One arginine gives this site its character: a long, positively charged side chain on a helical surface, with acidic neighbours nearby and a run of very small residues beside it. It belongs to a bacterial chorismate mutase, the enzyme that converts chorismate to prephenate. The binder is a small helical protein of 88 residues. Every structure and every ranking below was computed, not measured at the bench, so whether any of these designs truly binds is unknown.

Target sequence: MDVPGSASLQEVRDRIDRLDMQIVRLLAERFAYARQAAAFKATAAQVPAPERAERVIRSVRQMAAENGAPPDAVEQVYRALIGAMIAIELQLHKKPSNP

Starting binder sequence: SEDEEAIREVLRQLLYDLRRMLENVDNESRFKAYIIQALAMVRIFPGIEDDPVMRRQLRILRRSMRDYDPESIRRFLRRFIRIVEERL

Backbone model:
């Protein structure tokens, strides 16, 4: 993917900072939907979905290629995201402690 | 209990990831992708590293990303897989 040219390293960093704000907003929304998905899963055994995860990875690798981003790097980011989502959803299935 | 069920499911997912690592050990990028997935999960889900055997195996797994040697990693992964299986 080509982006507008930058006049300085500081301008590059400022542009990346703005993108990071957008990325974090999208991640927050994605985590909110993961919380909703956990509510539909009756048991902890339903939380890991390896076939679904592999479909997501194939899709994001394809999207990366289409947008000129490196598919291997995008996969590594999504692998961390998937691991985090499994852990978060499984914690939601643990009984809350209320002493 | 729900806590025991959740821990068991973390171990089942870790076992799946370890098997994928073993299948892909000769493809460094795909091997590392599954390590990243497993380590993200066990870092965020508490309690797995309270077991000193698991803690030691996970430390070795982290080092394999830096010190990539497929023959050594294959032997390690076969052992780690058995350790996880014994806990299920």
């Amino acid at each position: 993917m080509d982006v507008p040219g930058s006049a300085s390293l500081q301008e590059v960093r400022d542009r990346i900072d703005r993108l990071d704000m957008q990325i974090v907003r999208l991640l927050a929304e994605r985590f909110a939907y993961a919380r909703q998905a956990a509510a539909f899963k009756a048991t902890a055994a339903q939380v890991p979905a390896p076939e679904r995860a592999e479909r997501v990875i194939r899709s994001v690798r394809q999207m990366a290629a289409e947008n000129g981003a490196p598919p291997d790097a995008v996969e590594q980011v999504y692998r961390a995201l998937i691991g985090a989502m499994i852990a978060i959803e499984l914690q939601l299935h643990k009984k809350p402690s209320n002493p | 209990s729900e806590d025991e069920e959740a821990i068991r499911e973390v171990l089942r997912q870790l076992l799946y990831d370890l098997r994928r690592m073993l299948e892909n050990v000769d493809n460094e990028s795909r091997f590392k992708a599954y390590i990243i997935q497993a380590l993200a999960m066990v870092r965020i889900f508490p309690g797995i590293e309270d077991d000193p055997v698991m803690r030691r195996q996970l430390r070795i797994l982290r080092r394999s990303m830096r010190d990539y040697d497929p023959e050594s990693i294959r032997r390690f992964l076969r052992r780690f897989i058995r350790i996880v299986e014994e806990r299920l």

The arginine is target Arg79. In the starting model, binder Tyr34 and Gln37 hydrogen-bonded to it, while binder Ala33 and Ile36 packed against it. Next to it, target Ala80, Gly83, Ala84 and Ala87 formed a shallow strip covered by helix 2 of the binder. Helix 1 lay over target Ala44, Ala45, Pro48 and Leu90, and the loop after helix 2 reached target Gln91 and Lys94. Each trial altered the template, the best design so far. Pause at each heading and guess the result before reading on.

### Trial 1: E5K + E9T

E5K + E9T, both on helix 1, scored level with the template, which stayed as it was. Glu5 had packed on target Ala44; Lys5 made only marginal contact there. Glu9 had packed on target Ala44, Ala45 and Leu90; Thr9 kept Ala44 and Leu90, lost Ala45 and gained Pro48. Met41 also lost target Ala87. Gains and losses may have offset each other, but the pair cannot be separated here.

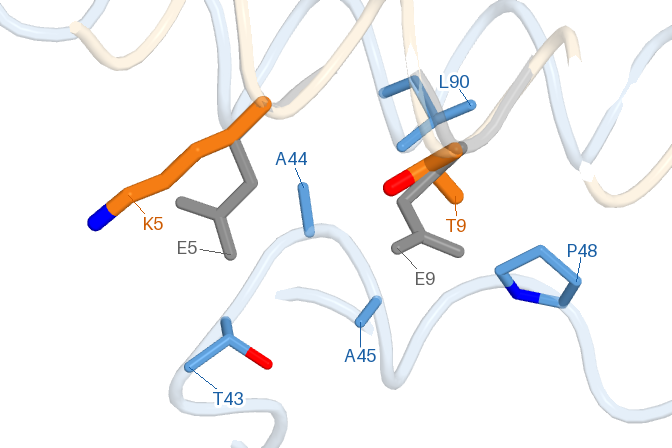
E5K and E9T on the binder, with the old side chains in gray, the new ones in orange, and target residues Thr43, Ala44, Ala45, Pro48 and Leu90 in blue. These views use one predicted model apiece and draw its polar contacts as dashes; the text goes by what most predictions agree on, which may be fewer bonds.

### Trial 2: I36W

I36W, on helix 2, was predicted to bind worse than the template, so it was dropped. Ile36 had packed on target Gln76, Arg79 and Ala80. Trp36 kept only Gln76, although neighbouring Ala33 picked up a contact with that same residue. A likely reason is size: the large indole may not have fitted where the smaller isoleucine reached all three residues.

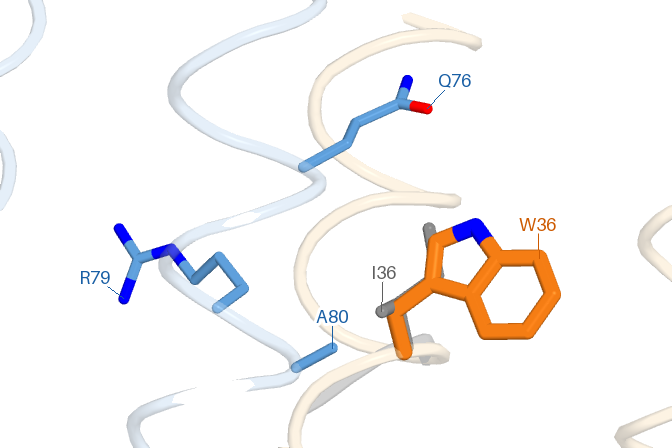
I36W on the binder, shown with target residues Gln76, Arg79 and Ala80.

### Trial 3: A6P

A6P, near the start of helix 1, left the score essentially unchanged, and the template was kept. Ala6 had packed on target Lys94; Pro6 did too, and added target Leu90. In exchange, binder Asp3 lost its own contact with Lys94. The added nonpolar contact may simply have balanced that loss.

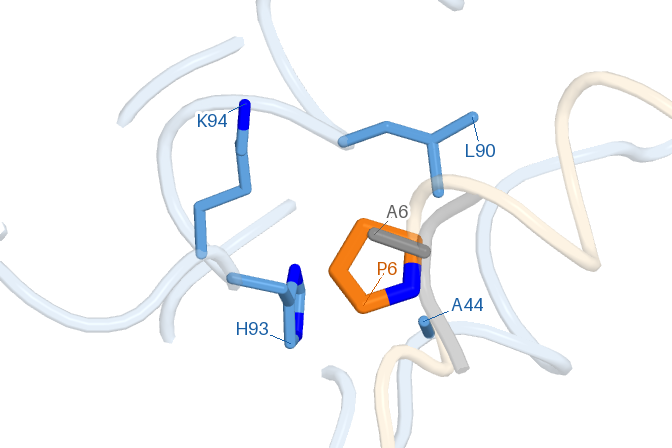
A6P on the binder, shown with target residues Ala44, Leu90, His93 and Lys94.

### Trial 4: E9T

E9T, this time alone, was superior by the score and became the new template. Thr9 held all the contacts of Glu9, on target Ala44, Ala45 and Leu90, and added Pro48. Binder Arg30 no longer sat close to the like-charged Arg79, while Met41 again lost Ala87. Plausibly, a small, uncharged threonine suits this largely nonpolar patch better than a charged glutamate. Since the same change gave no gain beside E5K, Lys5 may have carried a cost.

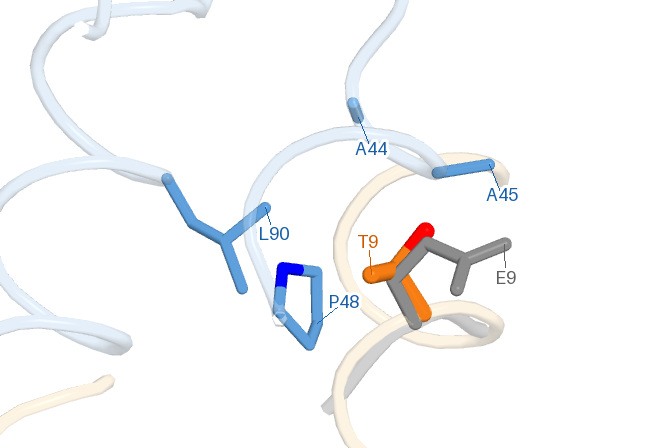
E9T on the binder, shown with target residues Ala44, Ala45, Pro48 and Leu90.

### Trial 5: V10M

V10M, on helix 1, was predicted to destabilize the complex strongly, and the template stood. Yet both Val10 and Met10 made only slight contact with target Leu90. Elsewhere, binder Arg30 gained a salt bridge with target Glu75 and came close to Arg79 again. The contacts do not explain so large a drop.

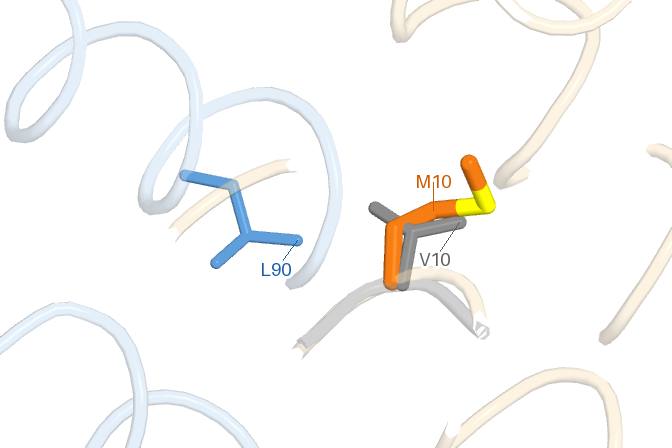
V10M on the binder, shown with target residue Leu90.

### Trial 6: Q37E + A40V

Q37E + A40V, both on helix 2, scored above the template and replaced it. Gln37 had hydrogen-bonded to target Arg79 and packed on Arg79 and Ile82; Glu37 kept the packing and formed a salt bridge with Arg79. Ala40 had packed on target Ala80 and Gly83, whereas Val40 packed on Ala80 and Ala84. Tyr16 gained a hydrogen bond to target Glu54 and Ser29 gained packing on Asp72, but Arg30 came close to target Arg61, a like charge, and Ile36 lost Arg79. Opposite charges facing each other at position 37 probably helped, though the trial cannot divide credit between the two changes.

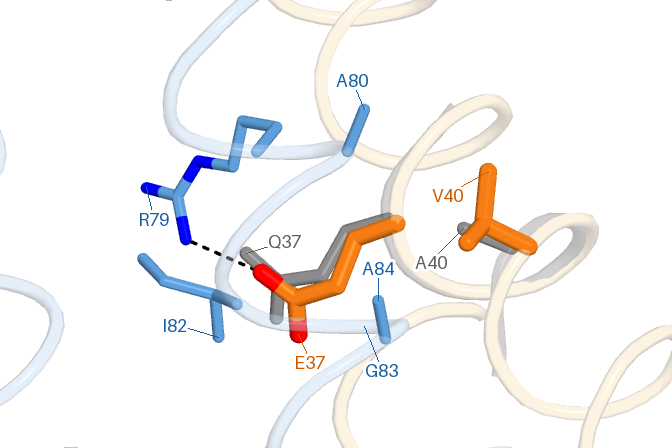
Q37E and A40V on the binder, shown with target residues Arg79, Ala80, Ile82, Gly83 and Ala84.

### Trial 7: I44V

I44V, late in helix 2, made no real difference to the score, so the template was retained. Ile44 and Val44 made the same contacts: packing on target Ala84 and Ala87, plus a hydrogen bond from the binder's backbone to Gln91. The two side chains are alike in character, and the backbone bond does not depend on either, which fits the tie.

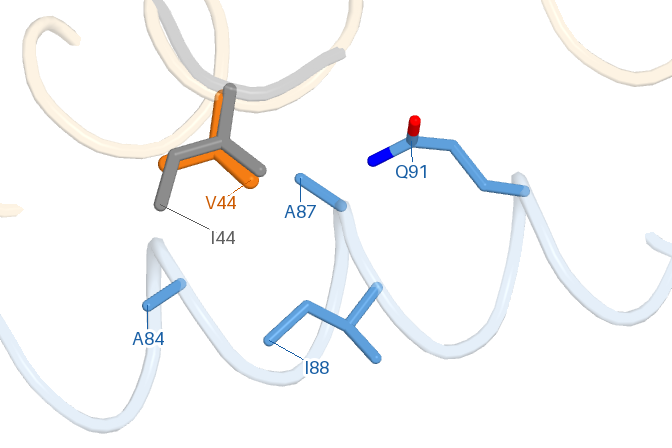
I44V on the binder, shown with target residues Ala84, Ala87, Ile88 and Gln91.

### Trial 8: R30N

R30N, near the start of helix 2, scored far below the template and was not carried forward. Arg30 had formed a salt bridge with target Glu75 while lying close to the like-charged Arg61. Asn30 made no steady contact with the target, and Ser29 lost its packing on Asp72. The natural inference is that the attraction to Glu75 outweighed the repulsion from Arg61, and an uncharged asparagine could not replace it.

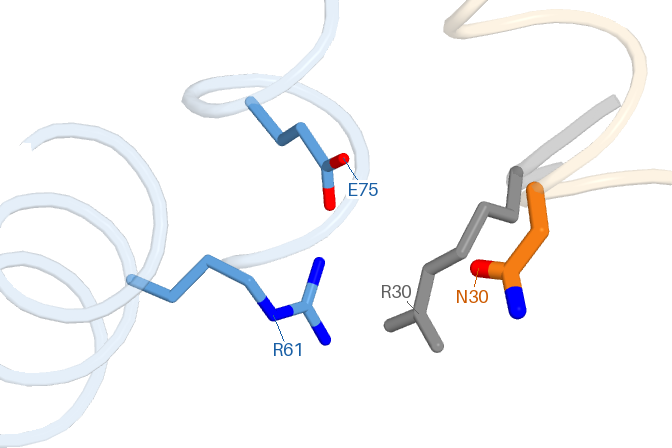
R30N on the binder, shown with target residues Arg61 and Glu75.

### Trial 9: E37N

E37N was inferior by a wide margin, and Glu37 stayed in the template. Glu37 had packed on target Arg79 and Ile82 and bridged to Arg79. With Asn37 the model placed the interface too uncertainly for new contacts to be read. Asparagine is shorter and carries no charge, so losing the salt bridge is a reasonable explanation.

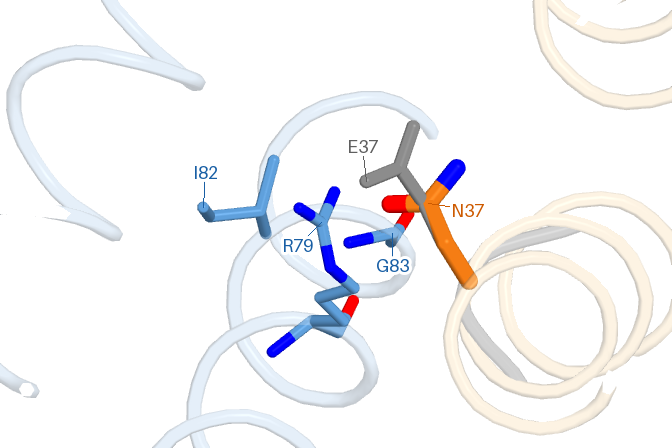
E37N on the binder, shown with target residues Arg79, Ile82 and Gly83.

### Trial 10: Q13S + E37M + F45V

Q13S + E37M + F45V was predicted to diminish binding severely, and the template held. Before the changes, Gln13 packed on target Pro48 and Ile86, Glu37 bridged to Arg79, and Phe45, in the loop, packed on Ala87, Leu90, Gln91 and Lys94. Afterwards, none of the three positions had a reliable modelled placement. Methionine cannot form a salt bridge, which may have contributed, but the damage cannot be assigned to any one change.

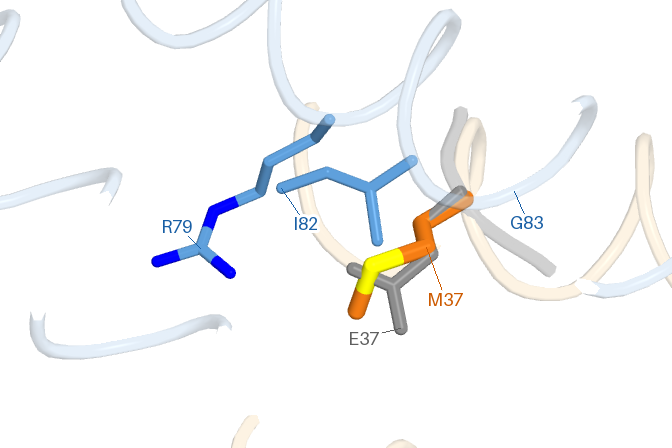
E37M on the binder, shown with target residues Arg79, Ile82 and Gly83.

### Trial 11: E2D + Q13H

E2D + Q13H came out even with the template, which was left alone. Residue 2 made only slight contact with target His93 and Lys94 as either Glu or Asp. His13 packed on target Pro48 and Ile86 just as Gln13 had. The unchanged contacts agree with the unchanged score.

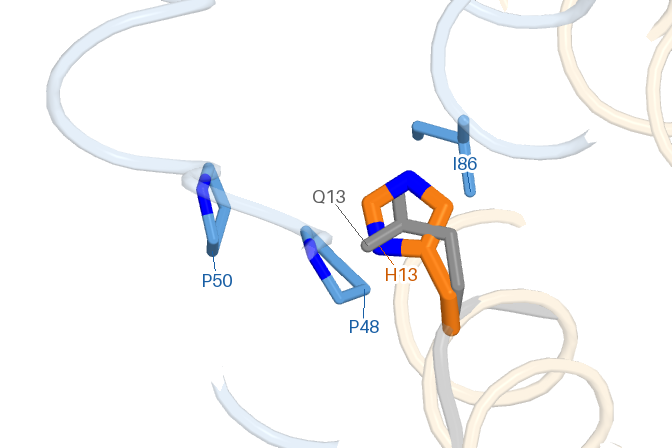
Q13H on the binder, shown with target residues Pro48, Pro50 and Ile86.

### Trial 12: E2D + A6V

E2D + A6V also matched the template without displacing it. Asp2 now only brushed target Ser97. Ala6 had packed on target Lys94 alone, while Val6 reached Ala44, Leu90, His93 and Lys94. More contacts did not bring a better score, and the model does not show why.

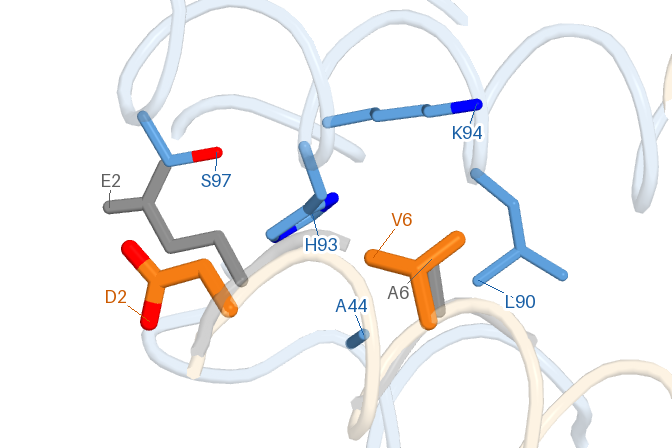
E2D and A6V on the binder, shown with target residues Ala44, Leu90, His93, Lys94 and Ser97.

### Trial 13: R43G + I44P

R43G + I44P, side by side in helix 2, scored below the template and was set aside. Neither Arg43 nor Gly43 steadily touched the target. Pro44 kept target Ala87 and the backbone hydrogen bond to Gln91 but lost Ala84. Phe45 lost Lys94, while Ala33 gained Gln76 and Val40 gained Gly83. Glycine and proline both tend to disfavor helix, so a disturbed helix 2 is a fair suspicion, with the blame shared.

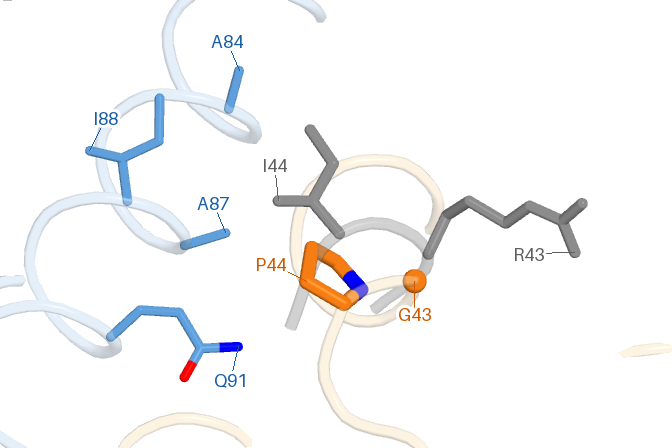
R43G and I44P on the binder, shown with target residues Ala84, Ala87, Ile88 and Gln91.

### Trial 14: Q13M + R30Y + E37D

Q13M + R30Y + E37D was predicted to destabilize the complex strongly, leaving the template in place. The old residues had packed on target Pro48 and Ile86 (Gln13), bridged to Glu75 (Arg30) and bridged to Arg79 (Glu37). No new contacts could be read with confidence. Tyrosine lacks the positive charge that paired with Glu75, a probable part of the loss, though three changes came together.

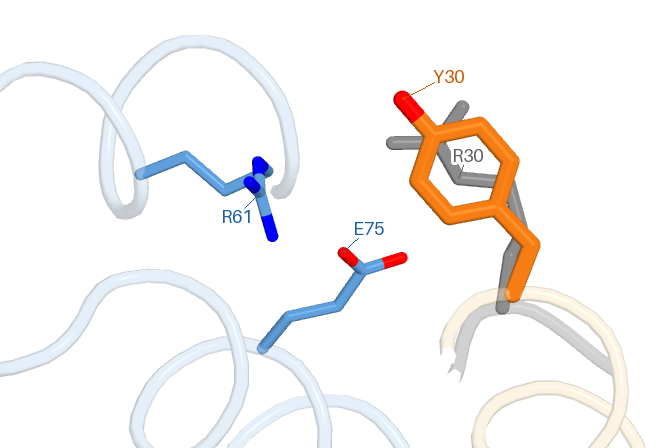
R30Y laid onto the earlier design's pose, shown with target residues Arg61 and Glu75.

### Trial 15: A6V + F31Y

A6V + F31Y neither raised nor lowered the score appreciably, and the template remained. Val6 packed on target Ala44, Leu90 and Lys94, where Ala6 had only Lys94. Position 31 had no steady target contact before or after. Once more, the wider contact at position 6 went unrewarded, for no visible reason.

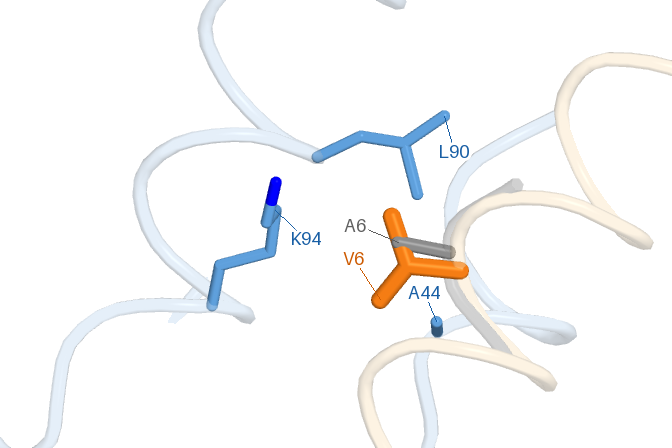
A6V on the binder, shown with target residues Ala44, Leu90 and Lys94.

### Trial 16: Q13H + D17L + R20K

Q13H + D17L + R20K, all on helix 1, was predicted to boost binding and became the new template. His13 kept the packing of Gln13 on target Pro48 and Ile86. Positions 17 and 20 had no steady target contact before or after, and Ala33 lost its contact with Arg79. The interface therefore does not account for the gain. Q13H had brought none when paired with E2D, so D17L or R20K may have mattered, perhaps within the binder itself.

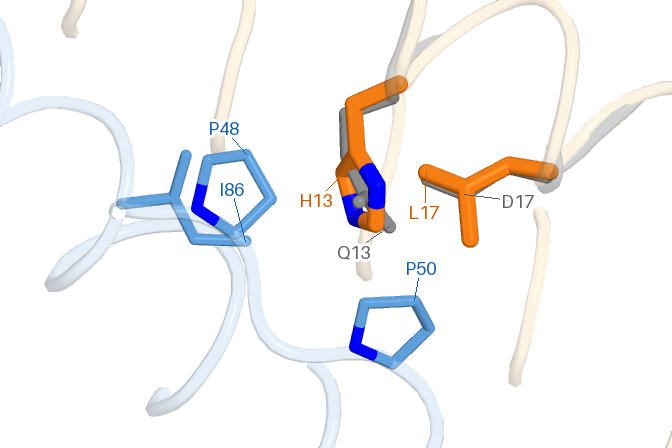
Q13H and D17L on the binder, shown with target residues Pro48, Pro50 and Ile86.

### Trial 17: Y16K + P46K

Y16K + P46K was predicted to bind worse, and the template was kept. Tyr16 had packed on target Pro50 and hydrogen-bonded to Glu54; Lys16 only grazed Pro50. Pro46 had packed on target Gln91, while Lys46 instead made a backbone hydrogen bond to Lys94. Ala33 regained Arg79. Losing tyrosine's aromatic ring beside Pro50 may explain part of the drop, but P46K shares the doubt.

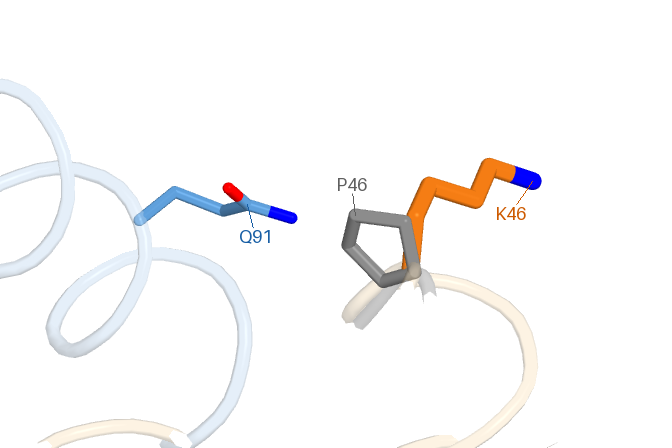
P46K on the binder, shown with target residue Gln91.

### Trial 18: A33V + P46A

A33V + P46A scored far below the template, which was not replaced. Ala33 had packed on target Glu75 and Pro46 on Gln91. Neither replacement had a dependable modelled position, so its contacts are unknown. Valine is bulkier than alanine and may have crowded helix 2 against the target, but P46A could also have contributed.

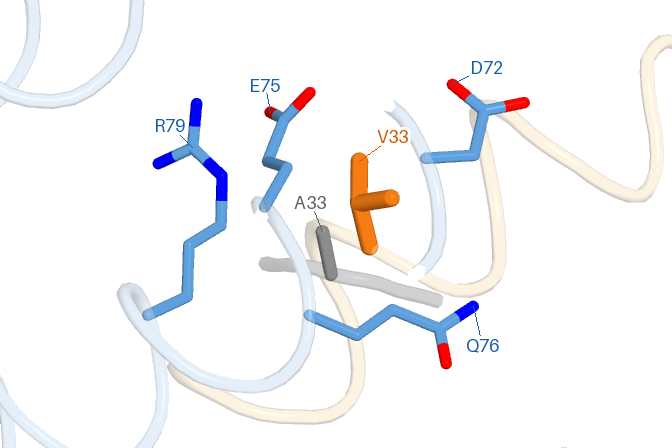
A33V on the binder, shown with target residues Asp72, Glu75, Gln76 and Arg79.

### The overall best

The best design was the template set in trial 16, carrying E9T, Q13H, D17L, R20K, Q37E and A40V. It was predicted to bind far better than the starting design.

Final binder sequence: SEDEEAIRTVLRHLLYLLRKMLENVDNESRFKAYIIEALVMVRIFPGIEDDPVMRRQLRILRRSMRDYDPESIRRFLRRFIRIVEERL

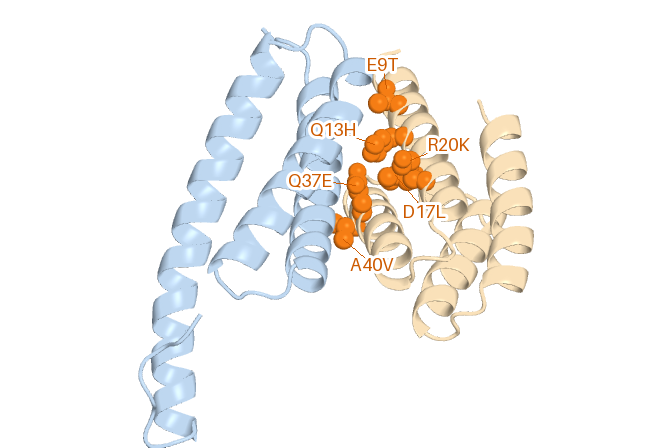
The whole final complex, with the target in pale blue, the binder in pale orange, and the side chains that differ from the start as orange spheres.

### What this target wants from a binder

The predictions favor charge pairing at two places on helix 2. Position 37 wants a glutamate facing target Arg79: asparagine alone was far worse, and methionine and aspartate failed in combinations. Position 30 wants an arginine facing Glu75: asparagine alone was far worse, and tyrosine failed in company.

Against the strip of small target residues, medium-sized aliphatic side chains did best. Isoleucine at 36 beat tryptophan, and isoleucine or valine served equally at 44, while proline there, tested with R43G, did worse. Valine at 40 arrived with Q37E, so its own share is unproven. Alanine at 33 looks worth keeping, though valine was tried only beside P46A.

On helix 1, a small, uncharged threonine at 9 suited target Ala44, Ala45, Pro48 and Leu90. Position 13 accepted glutamine or histidine, and position 6 tolerated alanine, valine or proline. Tyrosine at 16, phenylalanine at 45 and proline at 46 are best kept, with the caution that their replacements were tested only in combinations.

Finally, avoid judging a change by contacts alone. V10M hardly altered its own contact yet scored far worse, and the last improvement included two changes that never steadily touched the target.